# Editing a nanobody against a DUF7793 protein

The target is a DUF7793 domain-containing protein from Zunongwangia, and the sequence used here may be just one domain of it.

Target sequence: MSIRDGILYITYKPIPELDLRAAKKIVAGRLIFQRHQSYPILCRIQHLKNISDQALDHFATKGSLMTSAVAILTNNDYDQSLALLFRDVHHPQVPVKLFKSELNALAFLQDYK

The binder is a nanobody (VHH) of 122 residues.

Starting design: QVQLQESGGGSVQPGGSLTLSCAASGYTYIVELNGWFRQAPGKENEGVAAIYGRGGRATYADSVKGRFTISRDNAKDTVYLRMNSLKPEDTAIYYCASLVIDSRTNEGSLYWGQGTQVTVSS

Predicted structure:
Amino acid sequence: MSIRDGILYITYKPIPELDLRAAKKIVAGRLIFQRHQSYPILCRIQHLKNISDQALDHFATKGSLMTSAVAILTNNDYDQSLALLFRDVHHPQVPVKLFKSELNALAFLQDYK
Amino acid sequence: QVQLQESGGGSVQPGGSLTLSCAASGYTYIVELNGWFRQAPGKENEGVAAIYGRGGRATYADSVKGRFTISRDNAKDTVYLRMNSLKPEDTAIYYCASLVIDSRTNEGSLYWGQGTQVTVSS
């Protein structure tokens, strides 16, 4: 995780399983890192597998805390399909948009700084 | 490898019902989830419903919750979308998708159907 120009950058690297326990740790760690500041988030997803529906629900609910908007950056159709389901059927509490271009993702996030 | 075939689309009046089917063919894999997506003319693709693993938990877009039901018949390798109380705004091409894990390679793969048209008009 890093913050640059008022945007929080997160990369999700391949892991064997993204279950509810892992999702809780990820969100808790982000909230600690942000402490007193809400950010728009650039979320880069790389090769997610074995993600549970409970993990997606956790990201949509508690994962929206201290977040003004989320840009999801994917480079394959598998991860894009998961991101569409996250946006459309897990009901995140903030604006979420999908991108294949980092430049376009950053342009979207500028409105939420 | 895996092929998905949608069926059950068509034209119906507002308030009507349709059931879409998505039959898988090929060899059997561990299914991570099945999803239905739709795309209306001039609009972005959107998720409609998903059903997860063997636990069978279903999730829905707000616009269809209470009207649509996703289900899976594991014996037939077929996913269904029962659509009740259809509205003109449900008009779209509906696509099914399977996100699977290949048990031999442990690789995730995505398979799409060709789509089936649903039209809701007076």
């Amino acid at each position: 995780m890093s913050i640059r120009d008022g945007i929080l950058y997160i990369t999700y690297k391949p892991i064997p399983e993204l279950d509810l326990r892992a999702a809780k740790k990820i969100v808790a760690g982000r909230l600690i890192f942000q402490r007193h500041q809400s950010y728009p988030i650039l979320c880069r997803i790389q090769h997610l597998k074995n993600i549970s529906d409970q993990a997606l629900d956790h990201f949509a609910t508690k994962g929206s805390l201290m977040t003004s908007a989320v840009a999801i950056l994917t480079n394959n159709d598998y991860d894009q399909s998961l991101a569409l389901l996250f946006r459309d059927v897990h009901h995140p509490q903030v604006p979420v948009k999908l991108f294949k271009s980092e430049l376009n993702a950053l342009a979207f996030l500028q409105d939420y700084k | 490898q895996v092929q998905l075939q949608e069926s059950g689309g068509g034209s119906v009046q507002p308030g009507g019902s349709l059931t879409l089917s998505c039959a898988a063919s090929g060899y059997t894999y561990i299914v991570e989830l099945n999803g239905w997506f739709r795309q209306a003319p001039g609009k972005e693709n959107e998720g409609v419903a998903a059903i997860y693993g063997r636990g069978g938990r279903a999730t829905y877009a707000d616009s269809v919750k209470g009207r649509f039901t996703i289900s899976r018949d594991n014996a037939k390798d077929t996913v269904y979308l029962r659509m009740n109380s259809l509205k003109p705004e449900d008009t779209a091409i509906y696509y099914c998708a399977s996100l699977v894990i290949d048990s031999r390679t442990n690789e995730g793969s995505l398979y799409w159907g060709q789509g089936t048209q649903v039209t809701v008009s007076s």

The target's site includes a helical stretch with D53, L56 and D57, and another from D77 to V89 that mixes charged residues with Y78, L82, L84 and L85. Loops add H47, K49, N50, I51, H90 and H91. Numbering is sequential along each chain and follows no antibody scheme.

All structures and binding changes here come from a computational model, and none is measured. Each trial makes one edit to the reference, meaning the best design so far.

## Trial 1: N106->K

By the model's reckoning, N106->K in CDR3 gives a stronger binder than the starting design. Both asparagine and lysine hydrogen-bond through their backbone to the target's K49, so the contacts do not explain the gain. The variant becomes the reference.

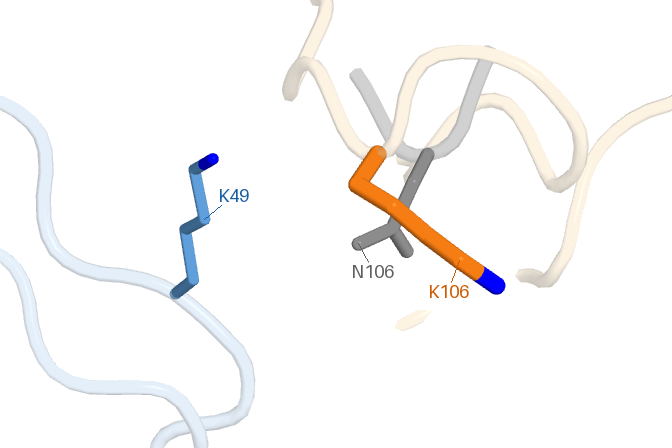
N106->K beside the target's K49, with the old side chain gray, the new one orange and target residues blue. Dashes in these pictures mark polar contacts in a single prediction; a bond that most other predictions lack is treated as absent in the text.

## Trial 2: L99->A

After L99->A in CDR3, the predicted interface is much less stable. Leucine rests against the target's Y78 and L82, and with alanine the model finds no reliable placement for the binder. A lone methyl group probably leaves this hydrophobic patch poorly covered. L99 stays.

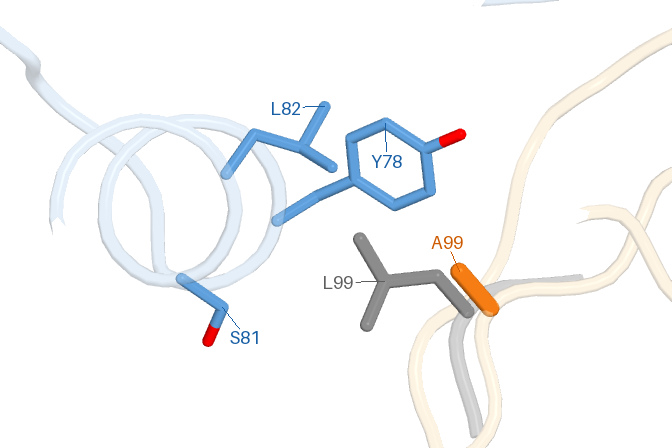
L99->A with the target's Y78, S81 and L82.

## Trial 3: G108->I

G108->I, also in CDR3, brings a large loss in predicted engagement. Glycine only grazes the target's H47 and Y78, yet the isoleucine variant has no dependable binding position. A branched side chain may not fit, or the loop may need glycine's backbone freedom. G108 stays.

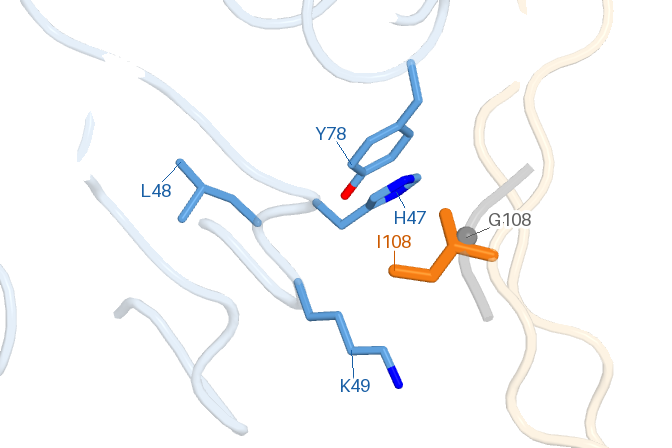
G108->I with the target's H47, L48, K49 and Y78.

## Trial 4: Y52->F

The computed verdict on Y52->F in CDR2 is a large loss. Tyrosine lies against the target's D53, L56 and H90 and hydrogen-bonds to H90. Phenylalanine lacks only the hydroxyl, yet its complex cannot be modelled with confidence, which suggests that the hydrogen bond matters. Y52 stays.

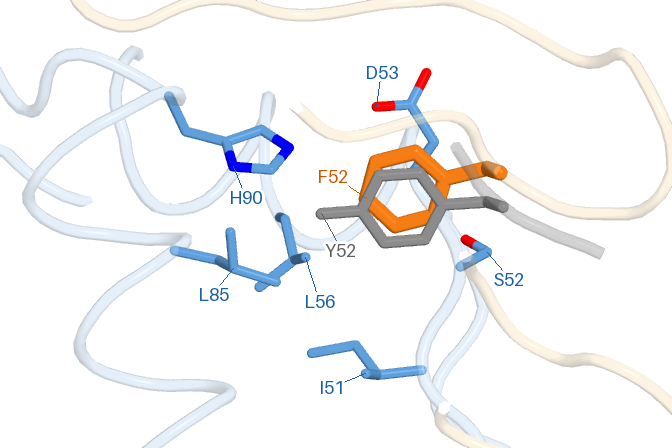
Y52->F among target residues including D53, L56 and H90.

## Trial 5: L99->T

The model rates L99->T a far weaker binder than the reference. Leucine's packing against the target's Y78 and L82 gives way to an uncertain arrangement. Threonine is shorter and partly polar, so it probably covers these side chains poorly. The edit is dropped.

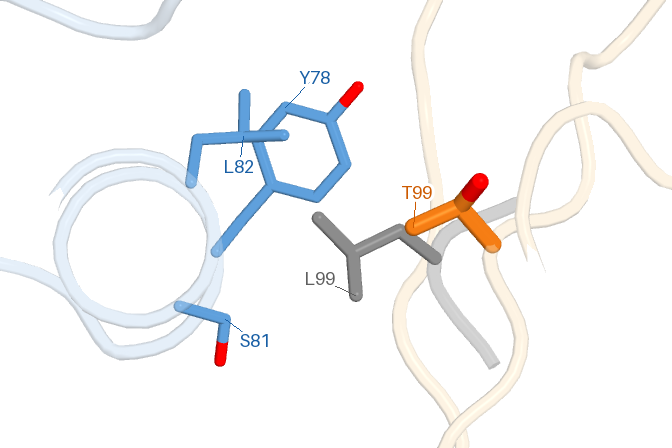
L99->T with the target's Y78, S81 and L82.

## Trial 6: L110->K

With L110->K in CDR3, the modelled interface is less stable. Leucine sits against the target's D77, Y78 and S81, whereas lysine only brushes Y78. A positive charge might seem to suit D77, but no salt bridge forms, and the lost packing is the likely cost. L110 stays.

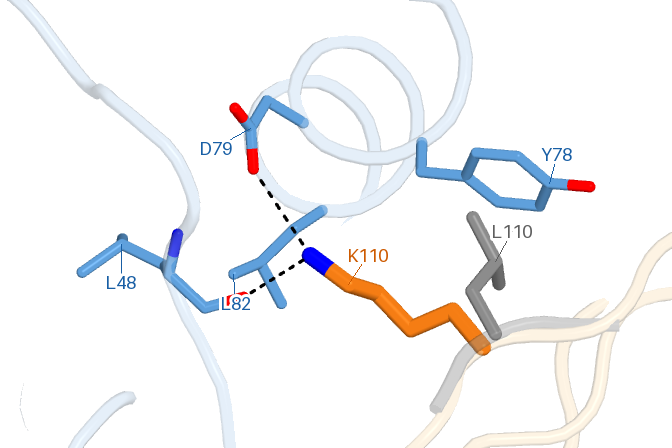
L110->K near the target's Y78, D79 and L82, with the old binder laid onto the new pose.

## Trial 7: R57->Y

R57->Y in CDR2 lowers predicted engagement. Arginine forms salt bridges with the target's D53 and D57. Tyrosine still touches D53 and hydrogen-bonds to D57, but a neutral ring cannot balance two negative charges, which probably accounts for the loss. A backbone hydrogen bond from the binder's framework residue N45 to the target's R87 also disappears. R57 stays.

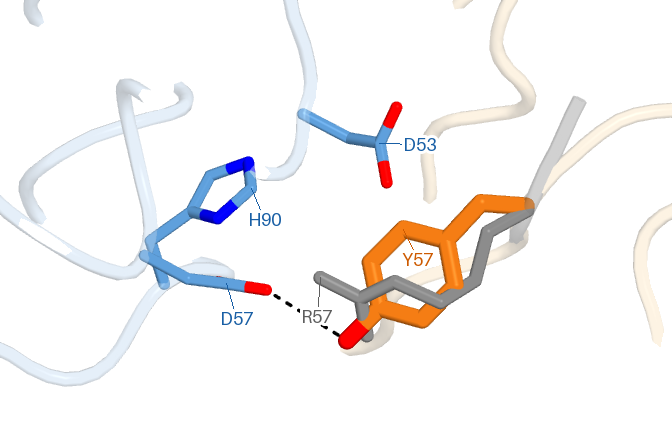
R57->Y with the target's D53, D57 and H90.

## Trial 8: E32->I

For E32->I in CDR1, the computed verdict is roughly neutral. In the reference, glutamate lies against the target's N50 and hydrogen-bonds to Y78 and to the backbone of N50 and I51. Isoleucine merely skims these residues and K49, and the binder's N45 again loses its bond to the target's R87.

Glutamate's bonds may be worth little overall, since a charged group must give up water to make them. With no clear gain, the reference is unchanged.

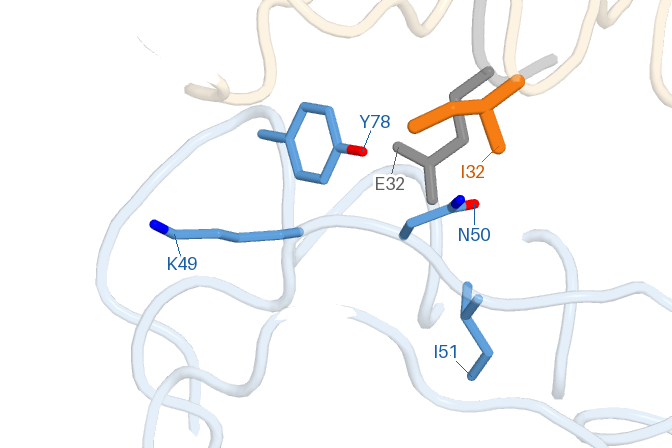
E32->I with the target's K49, N50, I51 and Y78.

## Trial 9: T59->D

T59->D in CDR2 is predicted to bind much more weakly than the reference. Threonine nestles against the target's V89 and H90, while the aspartate variant cannot be placed reliably. Replacing a methyl-bearing side chain with a charged one is plausibly costly beside valine. T59 stays.

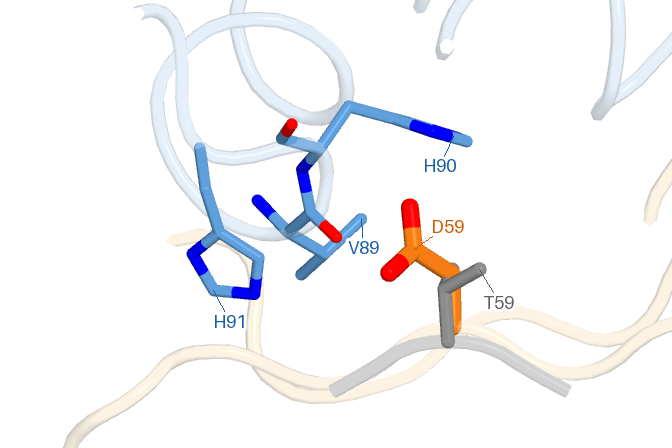
T59->D by the target's V89, H90 and H91, with the variant laid onto the earlier design's pose.

## Trial 10: L99->S

The interface after L99->S is expected to be less stable. Where leucine covers the target's Y78 and L82, serine just reaches Y78, and the binder's L110 loses contact with the target's S81. Too little hydrophobic surface is again the likely cause, though the contacts do not explain why serine loses less than alanine or threonine. The edit is dropped.

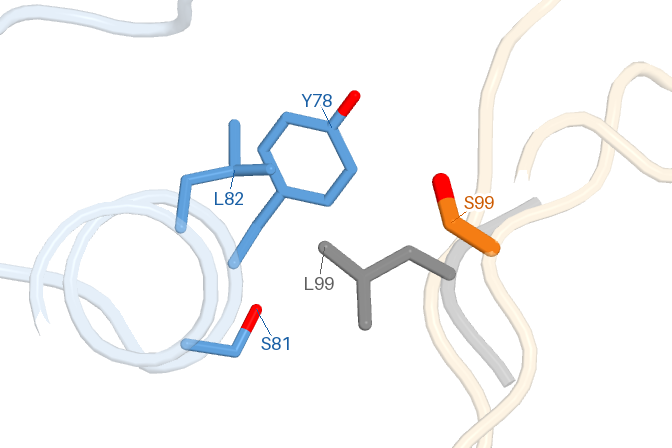
L99->S with the target's Y78, S81 and L82.

## Trial 11: Y52->M

Predicted engagement falls sharply with Y52->M. Methionine is hydrophobic but flexible, with neither tyrosine's flat face for the target's D53, L56 and H90 nor its hydroxyl. Both omissions may contribute to the lack of a credible complex. Y52 stays.

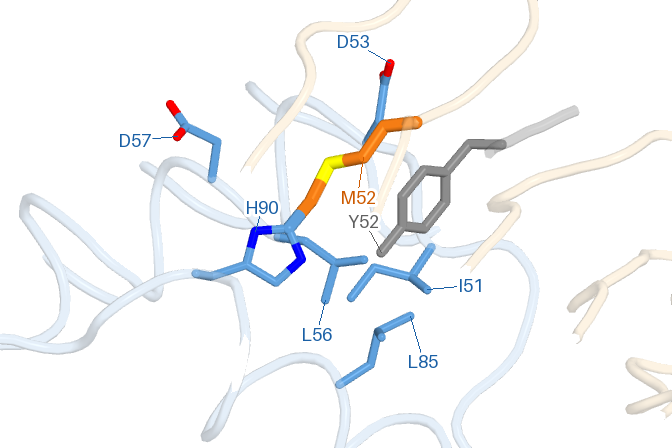
Y52->M among target residues including D53, L56, D57 and H90.

## Trial 12: Y52->L

The model's verdict on Y52->L is a large loss, and the binder's position becomes uncertain. Leucine could in principle pack against the target's L56, but it is shorter than tyrosine and cannot reproduce the side-chain hydrogen bond to H90. Hydrophobicity alone appears insufficient, and the edit is dropped.

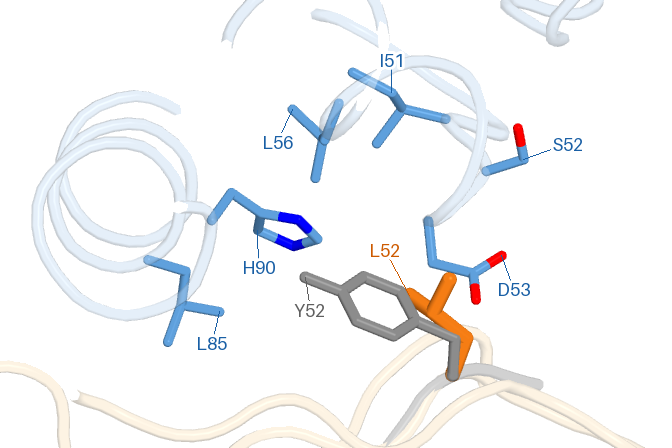
Y52->L near the target's D53, L56 and H90, with the variant laid onto the earlier design's pose.

## Trial 13: Y52->N

By the model's estimate, Y52->N makes a far weaker binder, with no settled placement. Asparagine can form hydrogen bonds, but it probably lacks tyrosine's reach toward the target's H90 and offers little surface to L56. Y52 stays.

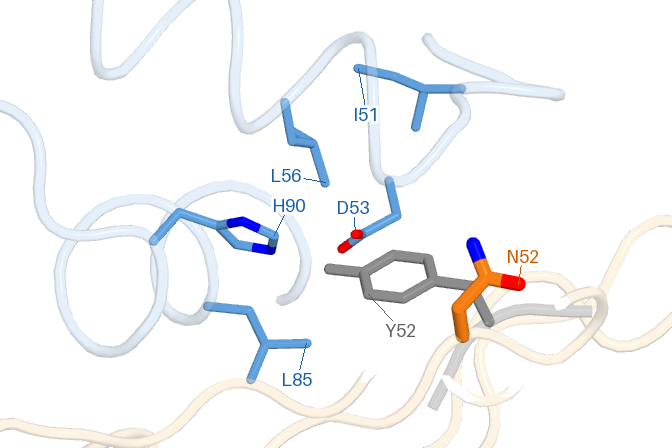
Y52->N among target residues including D53, L56 and H90.

## Trial 14: Y52->H

Y52->H leaves the predicted interface much less stable, and no trustworthy arrangement emerges. Histidine has both a ring and polar atoms, but its ring is smaller and those atoms sit nearer the backbone. Spanning the target's D53, L56 and H90 seems to depend on tyrosine's particular geometry. The edit is dropped.

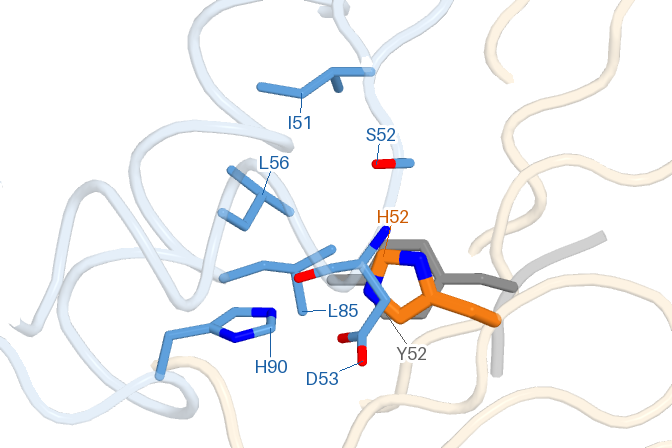
Y52->H among target residues including S52, D53, L56 and H90.

## Trial 15: Y52->T

For modelled engagement, Y52->T is a large loss, with the binder's position left in doubt. Threonine has a hydroxyl, but carries it close to the backbone, presumably too far from the target's H90. It also gives up the ring that lies against D53 and L56. Y52 stays.

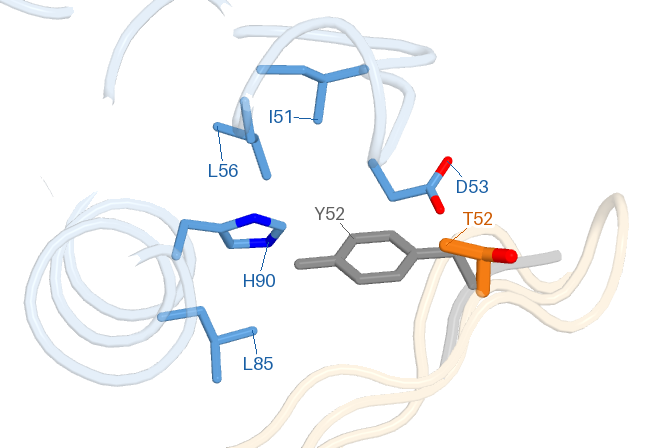
Y52->T near the target's D53, L56 and H90, with the variant laid onto the earlier design's pose.

## Trial 16: L99->F

The computed verdict on L99->F is a gain. Phenylalanine keeps leucine's contacts with the target's Y78 and L82 and extends to S81 and L85. Elsewhere, three binder residues lose a target contact: L33 with L85, L110 with S81, and N45 its backbone bond to R87.

The broad ring apparently covers this helical face well enough to outweigh those losses, consistent with the poorer showing of all three smaller residues. The variant, carrying K106 and F99, becomes the reference.

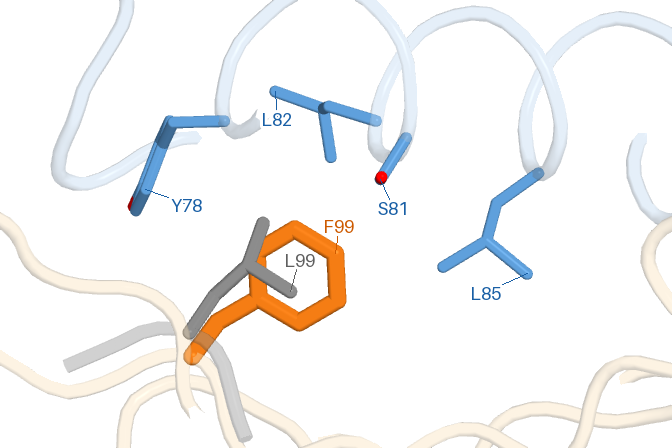
L99->F with the target's Y78, S81, L82 and L85.

## Trial 17: Y52->F

Made now alongside F99, Y52->F is predicted to bind more weakly than the reference. This time the binder can be placed: phenylalanine keeps the packing against the target's D53, L56 and H90 and adds S52, but the hydrogen bond to H90 is gone.

That points more directly to the value of the hydroxyl. The penalty is milder than in trial 4, perhaps because F99 helps hold the complex together. Y52 stays.

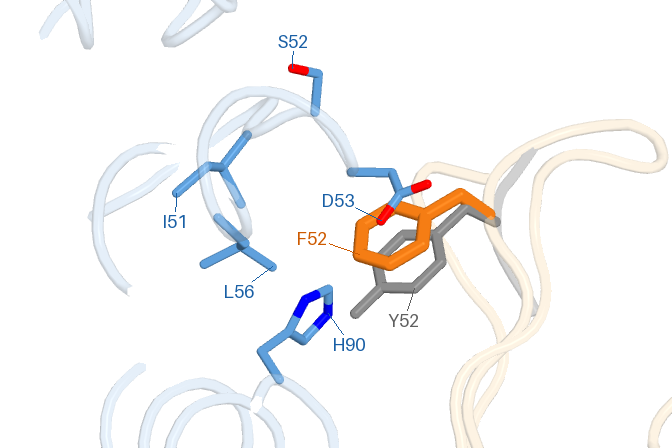
Y52->F with the target's I51, S52, D53, L56 and H90.

## Trial 18: E32->Y

After E32->Y, the modelled interface is more stable. Tyrosine gives up glutamate's hydrogen bonds to the backbone of the target's N50 and I51, but packs against N50 and still hydrogen-bonds to Y78. The binder's L33 regains contact with the target's L85, while its K106 loses the backbone bond to K49.

Tyrosine may gain by combining packing with a hydrogen bond without burying a charge. Isoleucine, on an earlier reference, shed the charge but made only faint contacts. The Y32 variant becomes the reference.

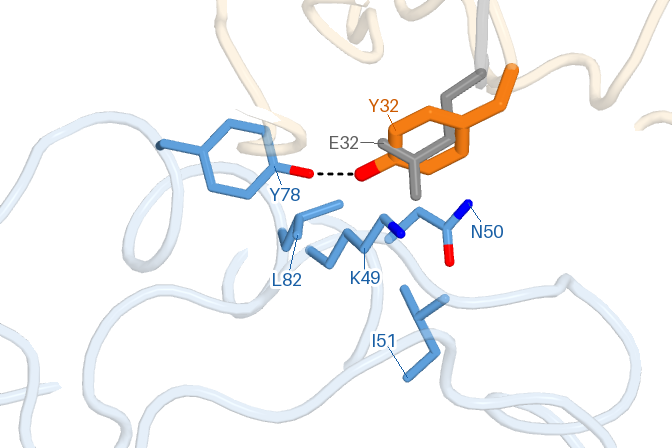
E32->Y with the target's K49, N50, I51, Y78 and L82.

## Trial 19: S109->H

S109->H in CDR3 leaves predicted engagement about the same. Serine and histidine both make only glancing contact with the target's Y78, so the larger side chain seems to find nothing more to hold. The reference is unchanged.

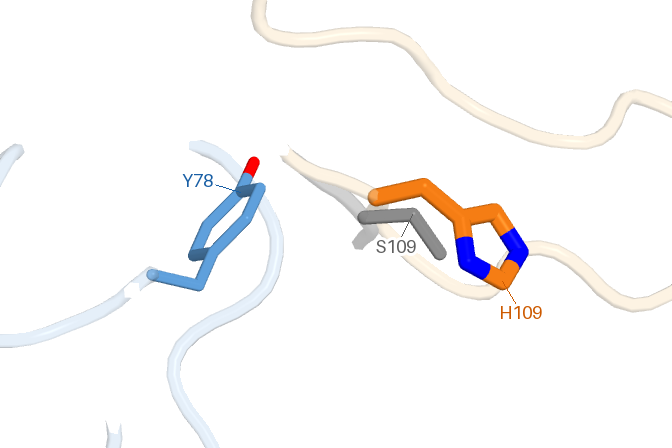
S109->H beside the target's Y78.

## The resulting design

The best design is the one from trial 18, carrying N106->K, L99->F and E32->Y. It is predicted to bind far better than the starting design, and its interface is modelled with confidence.

Final design: QVQLQESGGGSVQPGGSLTLSCAASGYTYIVYLNGWFRQAPGKENEGVAAIYGRGGRATYADSVKGRFTISRDNAKDTVYLRMNSLKPEDTAIYYCASFVIDSRTKEGSLYWGQGTQVTVSS

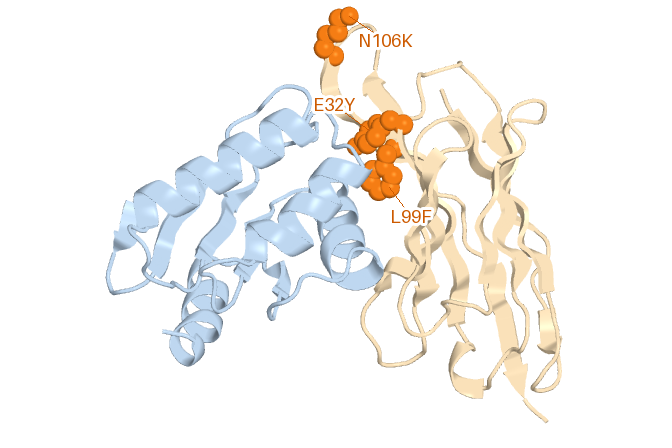
The final complex, with the target pale blue, the binder pale orange and the side chains that differ from the start as orange spheres.

## What this target wants from a binder

The predictions favor broad hydrophobic cover for the target's helical face from Y78 to L85. On the binder, phenylalanine does best of the residues tried at position 99, and leucine beats lysine at 110. The binder's L33, F37 and A50 also pack against this face, though none is edited here.

Around the target's D53, L56, D57 and H90, the model favors the binder's Y52, with both ring and hydroxyl, and R57 for the two aspartates. Tyrosine at binder position 32 suits the target's N50 and Y78. Lysine is preferred to asparagine at 106, for reasons the contacts leave open.

The predictions argue against small side chains at binder position 99, any of the tested substitutes for Y52, and removing the charge of R57. They also disfavor aspartate at 59, beside the target's V89, and isoleucine in place of the binder's G108.